# Fitting a minibinder to a VapC toxin

How do you cover an oily patch of protein when polar and charged groups sit right beside it? Burying hydrocarbon releases water and favors association, but any polar group buried along with it needs a new partner. That is the problem posed by this site on a type II toxin-antitoxin system VapC family toxin from an Acidobacteriota bacterium. All structures and binding effects described here are computed, and none has been measured.

Target sequence: MRILLDTHVLIWYLEGNQGLSRTNRQKIVDPDNEIFFSLAGFWEIAIKAGTNKLKISRSLSEILQQLSAQSIQVLNIQPGHILQLATLPFHHRDPFDRMMIAQAQVEFLPVLTHDSAFADYGIKLI

Starting 64-residue binder: SEEGRRRRRYQRKRRGNKRLARTFVENGSLTLEELMEFLEEMADDDDDDEYEDFYMFIAAAANA

In silico complex, binder last:
């Protein structure tokens, strides 16, 4: 199955944080699943890691090395994602989450997230 | 001066975002490598508007 991770889920997974349930961790490590992480999430990490708004212990280069080692694919941003983003209702203020939602809609990707606000956009949540 | 430093910083950010959006339009995507190059150019520790660069990119990409 194809799965798009939100930023917090990715961070919990990489750091071994128990905020990510055992069942969801098993889905990410399952070799039959294709795991994606949005380029918008990387942008979010890069900006927020210099503040207290995102608690992360790893550098951006360490995260990239781990993504490659874990076969987690980076989902680039494309014109279709920008166009879809423009259509989203304002249930959500975070522009990075909005881009992830737009990408999930365009690419038909279920999203693994603990943020219930994602449900407001009619995408499949895991 | 502090004001002069802020103006130069803002101008670098504006130029960086414009280049990123142009690359996006020309290549048909924004890739990890392009984003990483942009972020290295924009390493600025006093940016209190964390969403501004992302919004500027979206607006520029949508209008290109």
């Amino acid at each position: 199955m194809r799965i798009l991770l939100d930023t917090h889920v990715l961070i919990w997974y990489l750091e071994g944080n128990q905020g990510l349930s055992r069942t969801n961790r098993q889905k990410i490590v399952d070799p039959d699943n294709e795991i994606f992480f949005s380029l918008a999430g990387f942008w979010e990490i890069a900006i927020k890691a210099g503040t207290n708004k995102l608690k992360i212990s790893r550098s951006l280069s360490e995260i990239l090395q781990q993504l490659s080692a874990q076969s987690i694919q980076v989902l680039n941003i494309q014109p279709g994602h920008i166009l879809q983003l423009a259509t989203l209702p304002f249930h959500h203020r975070d522009p990075f989450d909005r881009m992830m939602i737009a990408q999930a809609q365009v690419e038909f990707l279920p999203v693994l997230t603990h943020d219930s606000a994602f449900a407001d956009y009619g995408i499949k949540l895991i | 001066s502090e004001e002069g430093r802020r103006r130069r910083r803002y101008q670098r950010k504006r130029r960086g975002n414009k280049r990123l959006a142009r690359t996006f339009v020309e290549n048909g995507s924004l890739t990890l490598e392009e984003l990483m190059e942009f972020l290295e150019e924009m390493a600025d520790d006093d940016d209190d508007d964390e969403y501004e660069d992302f919004y500027m990119f979206i607006a520029a990409a949508a209008n290109a």

The binder lays three helices and a loop over the target's Leu39, Trp43, Ile77, Phe96 and their neighbors. Each variant is built on the best design so far, which we call the baseline.

## 1. Positions 31 and 59

Benchmarked against the baseline, the variant with threonine 31 to glutamate and alanine 59 to glutamate ranks higher for predicted binding. Loop residue 31 rests against the target's Asn76 before and after, while residue 59, in helix 3, has no lasting contact in either form. The contacts don't explain the gain, and both mutations carry forward.

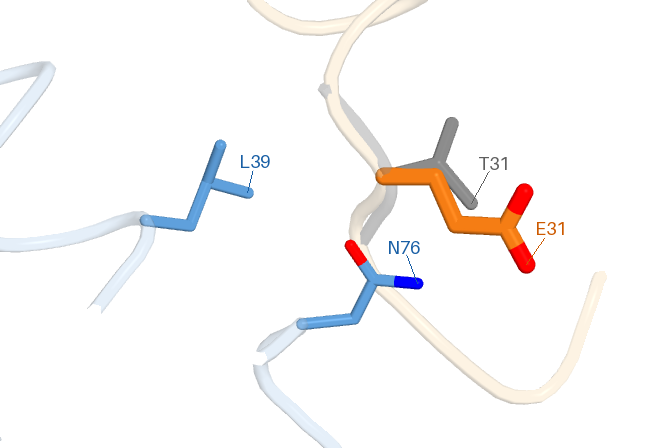
Threonine 31 to glutamate near Leu39 and Asn76, with the old side chain in gray, the new one in orange and target residues in blue. In every panel, a dashed line is a polar contact in that particular model; the text follows the consensus of the predictions, so the two can differ.

## 2. Position 31

Computationally, the binder carrying glutamate 31 to leucine binds far less favorably than the baseline. Glu31 lay against the target's Asn76, but now the binder cannot be placed reliably. A polar side chain may suit that amide neighbor better than pure hydrocarbon does. Glu31 stays.

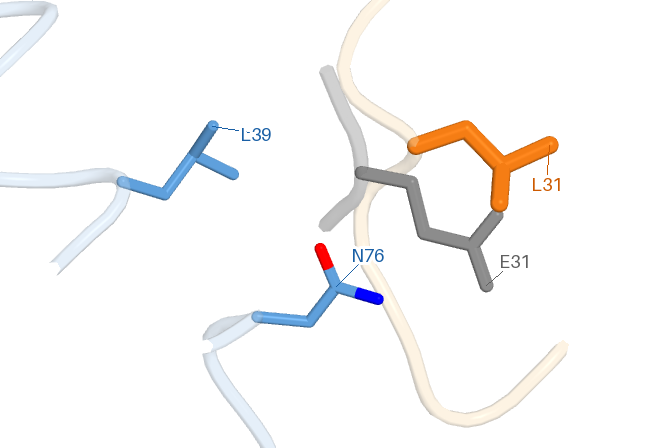
Glutamate 31 to leucine beside the target's Leu39 and Asn76.

## 3. Positions 20 and 36

Our model estimates that leucine 20 to isoleucine with methionine 36 to alanine diminishes binding. In helix 1, Leu20 touched the target's Trp43, and in helix 2, Met36 reached the target's Leu64. Neither replacement holds a contact. Branching closer to the backbone and shortening a side chain could each cost hydrophobic coverage, and we keep neither change.

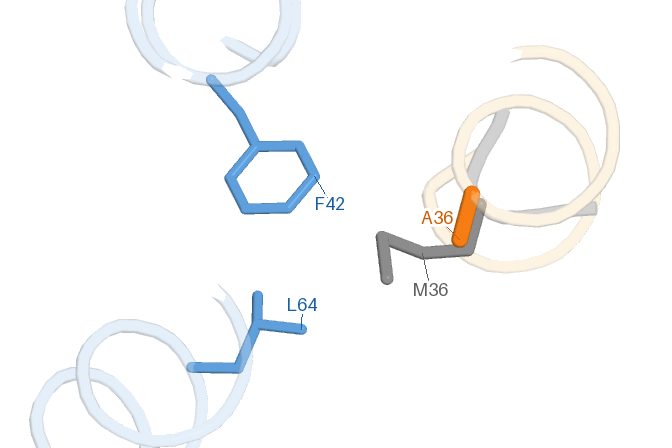
Methionine 36 to alanine near the target's Phe42 and Leu64.

## 4. Position 24

Phenylalanine 24 to methionine ranks above the baseline for predicted binding. This helix 1 residue meets the target's Ile77, Gln78, Pro79 and Ile82 either way. Elsewhere, the binder's Ala61 gains contact with Ile82, while its Leu30 leaves Trp43. An aliphatic chain may settle into this surface more easily than a flat ring. Met24 joins the baseline.

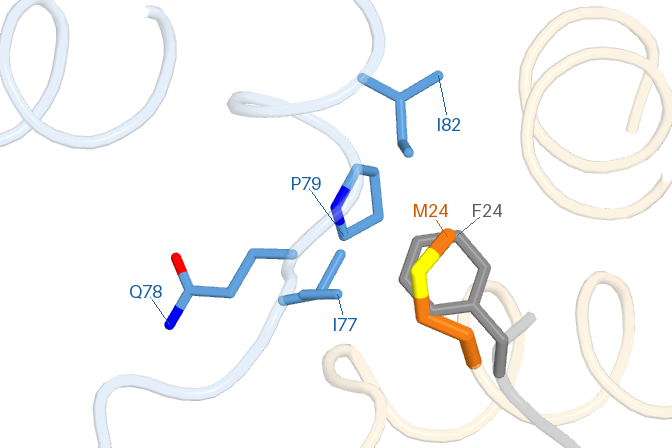
Phenylalanine 24 to methionine among the target's Ile77, Gln78, Pro79 and Ile82.

## 5. Positions 38 and 57

With phenylalanine 38 to valine and phenylalanine 57 to arginine, computed binding is far less favorable. The original rings, from helices 2 and 3, both leaned on the target's Trp43, and the variant has no dependable docked position. Shrinking one and replacing the other with a charge plausibly uncovers the tryptophan, though their effects can't be separated. Both phenylalanines stay.

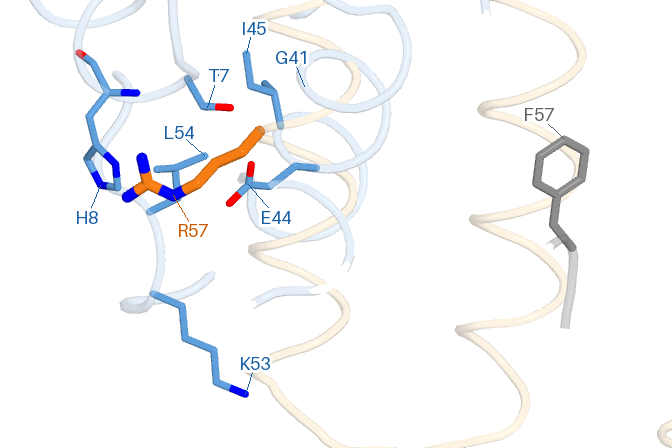
Phenylalanine 57 to arginine, overlaid on the earlier design's pose, with target residues including His8, Glu44, Ile45 and Lys53.

## 6. Position 30

Our model estimates that leucine 30 to phenylalanine sharply diminishes binding. The loop residue keeps its contacts with the target's Leu39 and Ile77, including a backbone hydrogen bond to Ile77, and adds Trp43. Meanwhile, the binder's Leu35 picks up Phe42, and its own Leu39 shifts from Trp43 to Ala46. The larger ring may be forcing its neighbors into a poorer fit, so Leu30 stays.

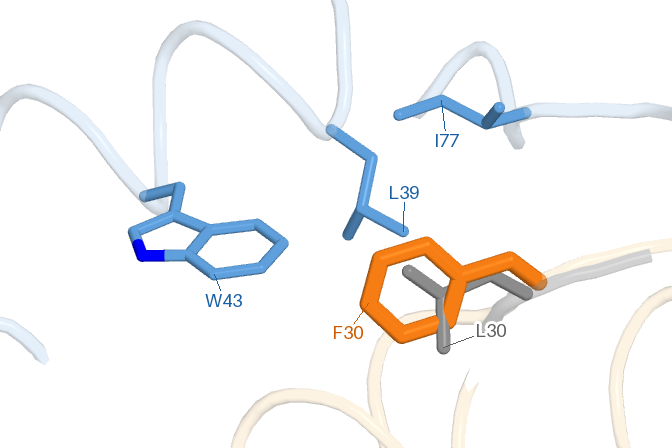
Leucine 30 to phenylalanine beside the target's Leu39, Trp43 and Ile77.

## 7. Positions 29 and 31

The variant with serine 29 to aspartate and glutamate 31 to proline ranks below the baseline for predicted binding. Asp29 hydrogen-bonds to the target's Asn76, which serine only brushed. However, Pro31 pulls back from Asn76, and the binder's Leu30 loses its packing against Ile77. Proline's constrained backbone may distort the loop, but either mutation could be responsible. Both are dropped.

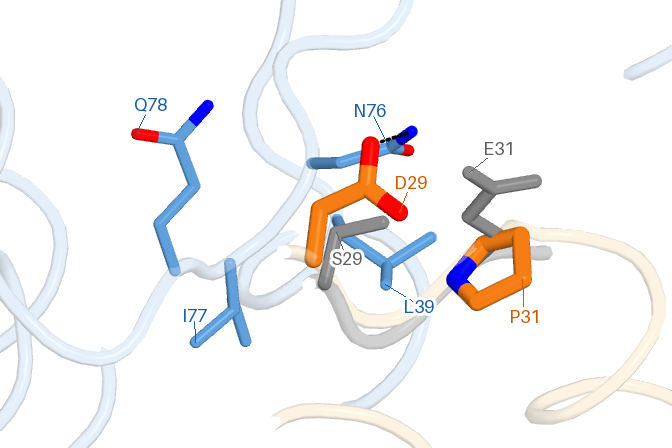
Serine 29 to aspartate and glutamate 31 to proline near the target's Leu39, Asn76, Ile77 and Gln78.

## 8. Positions 20 and 32

Computationally, the binder carrying leucine 20 to glutamine and leucine 32 to tyrosine binds far less favorably. Leu20 covered the target's Trp43, and Leu32, in helix 2, nestled among the target's Leu39, Phe42 and Leu64. The variant finds no convincing pose. An amide and a bulky phenol may both be awkward in such oily surroundings, and the leucines remain.

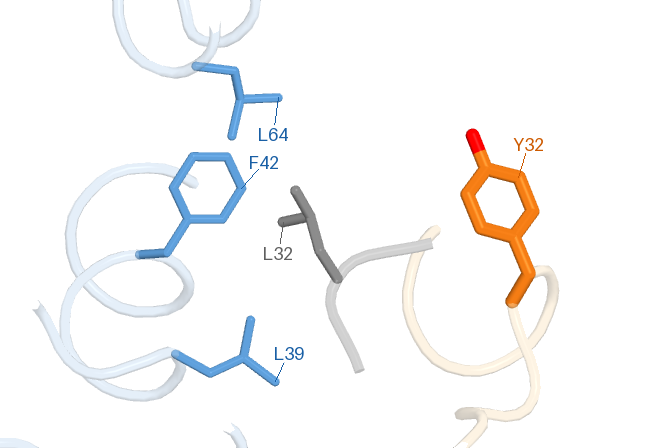
Leucine 32 to tyrosine, overlaid on the earlier design's pose, with the target's Leu39, Phe42 and Leu64.

## 9. Position 31

Our model estimates that glutamate 31 to threonine leaves binding about the same. The target's Asn76 stays in contact, although the binder's Leu30 eases off Ile77. Either polar residue seems acceptable here, which suggests that the first variant's gain came from Glu59. The baseline keeps Glu31.

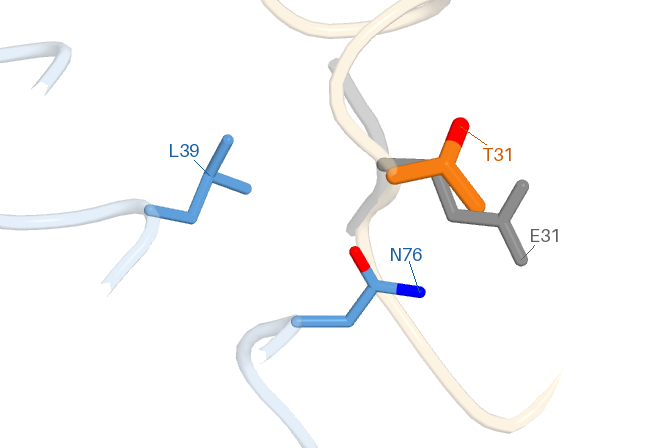
Glutamate 31 to threonine next to the target's Leu39 and Asn76.

## 10. Position 50

Against the baseline, glutamate 50 to proline ranks higher for predicted binding. This helix 3 residue gives up a salt bridge with the target's Lys53 and rests on Ile47 instead, while the binder's Tyr51 loses touch with Pro95. Exposed salt bridges are often worth little, and proline may offer a compact hydrophobic contact while stiffening the early part of the helix. Pro50 carries forward.

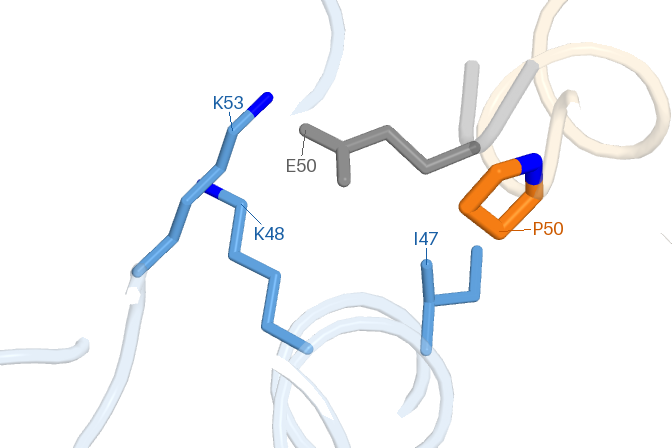
Glutamate 50 to proline near the target's Ile47, Lys48 and Lys53.

## 11. Positions 31 and 51

With glutamate 31 to threonine and tyrosine 51 to glutamine, computed binding is more favorable. Residue 31 still meets the target's Asn76, and the binder's Leu30 again eases off Ile77. In helix 3, Tyr51 touched the target's Lys48 and Phe96, whereas Gln51 touches Pro95 and Phe96. Thr31 alone made little difference earlier, so the slimmer glutamine is the likelier source of the gain. Both enter the baseline.

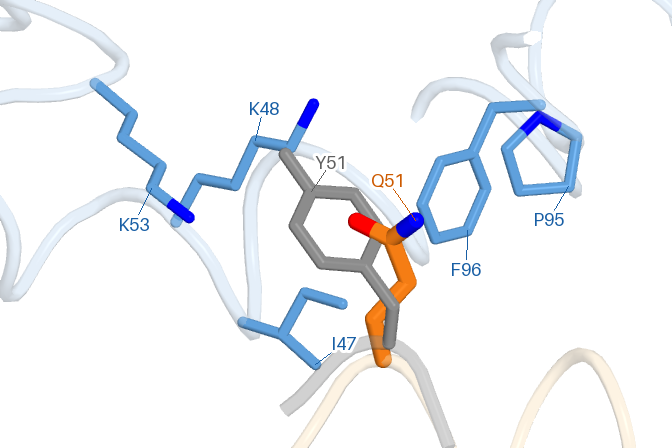
Tyrosine 51 to glutamine with the target's Ile47, Lys48, Lys53, Pro95 and Phe96.

## 12. Position 24

Our model estimates that methionine 24 to leucine has little effect on binding. Leucine preserves the contacts with the target's Ile77, Gln78, Pro79 and Ile82. This surface apparently welcomes a medium-sized aliphatic side chain, with or without sulfur. Met24 stays.

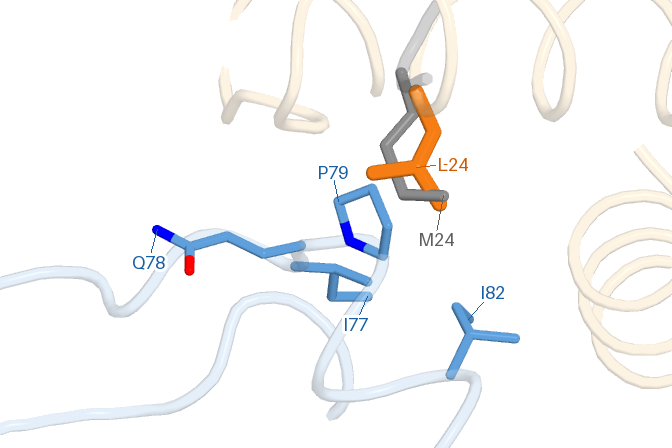
Methionine 24 to leucine among the target's Ile77, Gln78, Pro79 and Ile82.

## 13. Positions 50 and 62

The variant with proline 50 to isoleucine and alanine 62 to proline ranks far below the baseline for predicted binding. Ile50 extends beyond the target's Ile47 to Lys48 and Lys53, and Pro62 settles against Ile82, which alanine only grazed. The binder's Gln51, though, loses Phe96. Proline late in helix 3 may disrupt backbone hydrogen bonding, and removing Pro50 may also hurt. Neither change is kept.

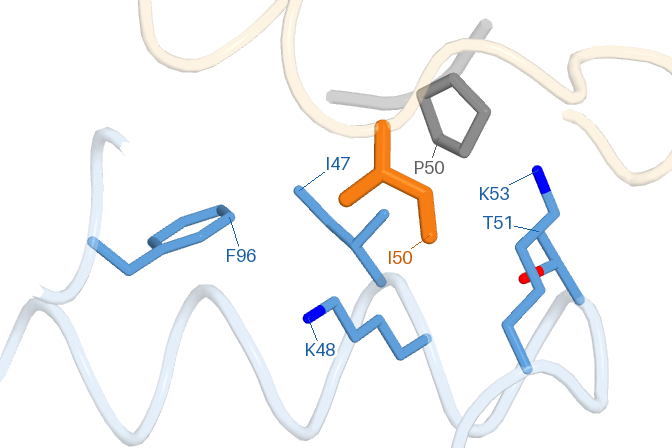
Proline 50 to isoleucine near the target's Ile47, Lys48, Thr51, Lys53 and Phe96.

## 14. Position 30

Computationally, the binder carrying leucine 30 to isoleucine binds less favorably than the baseline. Both isomers touch the target's Leu39 and make the backbone hydrogen bond to Ile77, so the contacts don't explain the loss. Taken with the phenylalanine result, it suggests that shape matters here as well as oiliness. Leu30 remains.

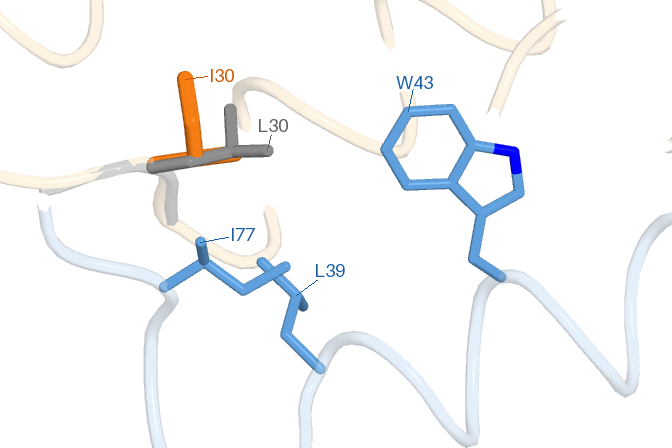
Leucine 30 to isoleucine beside the target's Leu39, Trp43 and Ile77.

## 15. Positions 51 and 58

Our model estimates that glutamine 51 to aspartate with isoleucine 58 to leucine diminishes binding. Asp51 keeps the target's Pro95 and forms a salt bridge with Lys48, but it loses Phe96 and approaches the like-charged Asp94. Further along helix 3, residue 58 still meets the target's Leu85, while the binder's Phe57 loses Ile77. Repulsion or altered packing could outweigh the new bridge. The baseline is unchanged.

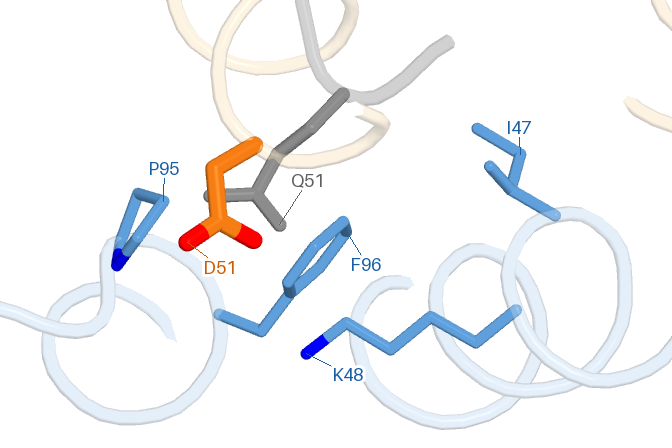
Glutamine 51 to aspartate with the target's Ile47, Lys48, Pro95 and Phe96.

## 16. Positions 54 and 61

Phenylalanine 54 to tyrosine with alanine 61 to glutamate ranks far below the baseline for predicted binding. From helix 3, Phe54 sat among the target's Ala40, Trp43, Pro95, Phe96 and Met99, while Ala61 touched Ile82. The variant's placement is now uncertain. Each mutation brings oxygen to a hydrophobic contact, where shedding water is probably costly. Both are discarded.

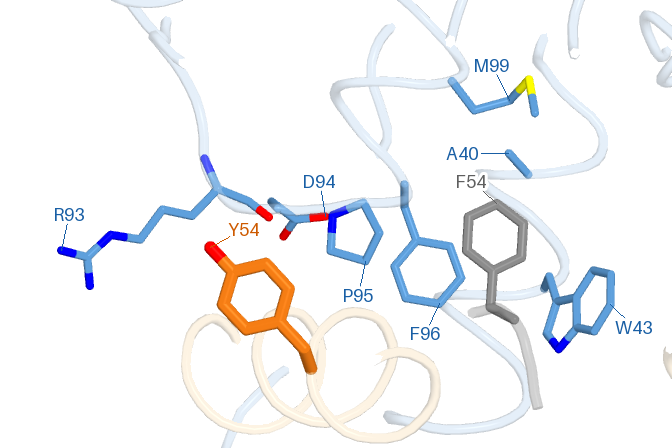
Phenylalanine 54 to tyrosine, overlaid on the earlier design's pose, with target residues including Ala40, Trp43, Pro95, Phe96 and Met99.

## 17. Positions 35 and 53

With leucine 35 to glutamate and aspartate 53 to leucine, computed binding is far less favorable. Leu35, in helix 2, lay across the target's Leu39 and Trp43, whereas Asp53, in helix 3, only skimmed Trp43. No trustworthy complex emerges. Burying a charge at 35 is a plausible cause, though it isn't tested alone. Both original residues stay.

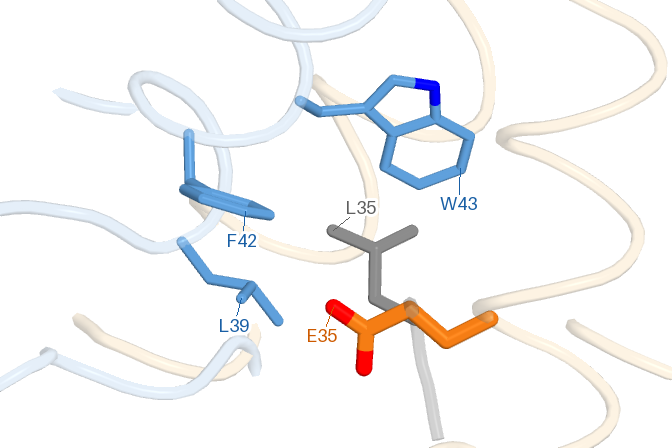
Leucine 35 to glutamate, overlaid on the earlier design's pose, with the target's Leu39, Phe42 and Trp43.

## 18. Position 28

Our model estimates that glycine 28 to serine leaves binding essentially unchanged. Either residue sits in the loop at the fringe of the target's Gln78 and Pro79. The binder's Ser29 gains a hydrogen bond to Asn76, but it may merely replace one with water. Gly28 stays.

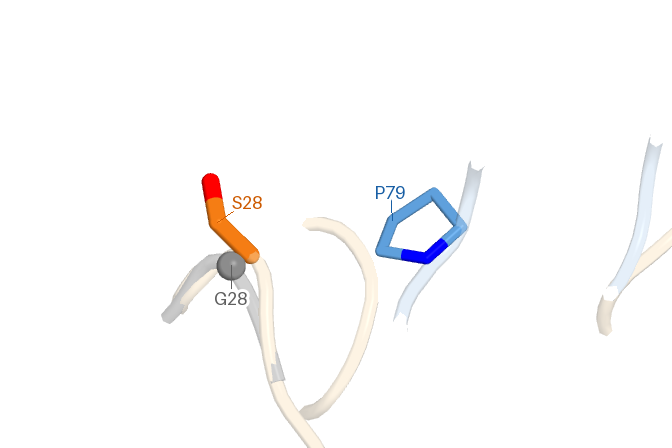
Glycine 28 to serine near the target's Pro79.

## 19. Position 30

Benchmarked against the baseline, leucine 30 to lysine ranks far lower for predicted binding. Leucine touched the target's Leu39 and hydrogen-bonded to Ile77 through its backbone, but with lysine the binder has no reliable pose. A charged side chain probably suits this hydrophobic spot poorly, and Leu30 is retained.

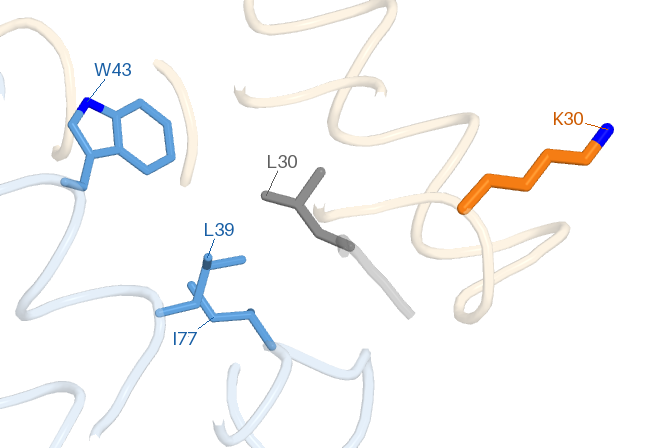
Leucine 30 to lysine, overlaid on the earlier design's pose, with the target's Leu39, Trp43 and Ile77.

## The resulting design

The best design overall is variant 11: SEEGRRRRRYQRKRRGNKRLARTMVENGSLTLEELMEFLEEMADDDDDDPQEDFYMFIEAAANA

It differs from the start at Met24, Pro50, Gln51 and Glu59, with position 31 back at threonine. Its predicted binding is far better than the starting design's, and its interface is modelled with confidence.

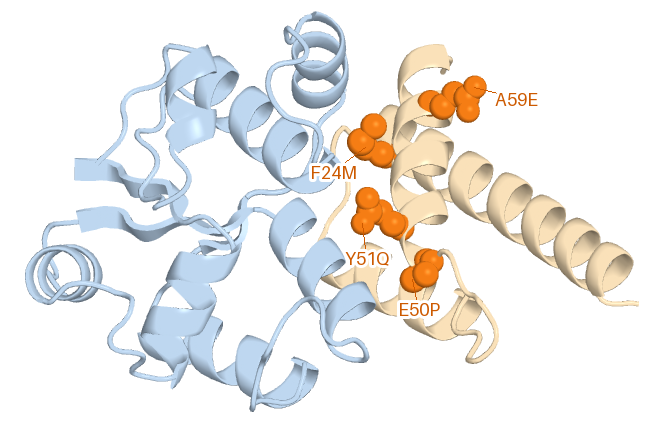
The final complex, with the target in pale blue, the binder in pale orange and side chains that differ from the start as orange spheres.

## What this target wants

The predictions favor hydrophobic cover for the target's Trp43, supplied by the binder's Leu20, Leu35, Leu39, Phe54 and Phe57. Phe54 also reaches the target's Pro95, Phe96 and Met99. On one flank, the binder's Leu32 and Met36 cover Phe42 and Leu64, and on the other, its Ile58 and Ala61 meet Leu85 and Ile82. Evidence here comes from contacts and paired mutations, so individual requirements remain uncertain.

Single mutations speak more clearly. The predictions favor leucine at binder position 30, whose backbone pairs with the target's Ile77, over every replacement tried. They favor methionine or leucine over phenylalanine at 24, a polar threonine or glutamate at 31, and proline over glutamate at 50. Neutral glutamine at 51 and glutamate at 59 also appear helpful, although neither is tested alone.

The modelled results argue against putting charged or polar groups into the hydrophobic contacts, shrinking the side chains that make them, or adding bulk at position 30. They also caution against judging a mutation by its new contacts, since variants here gain a hydrogen bond, a salt bridge or extra packing and still lose predicted binding.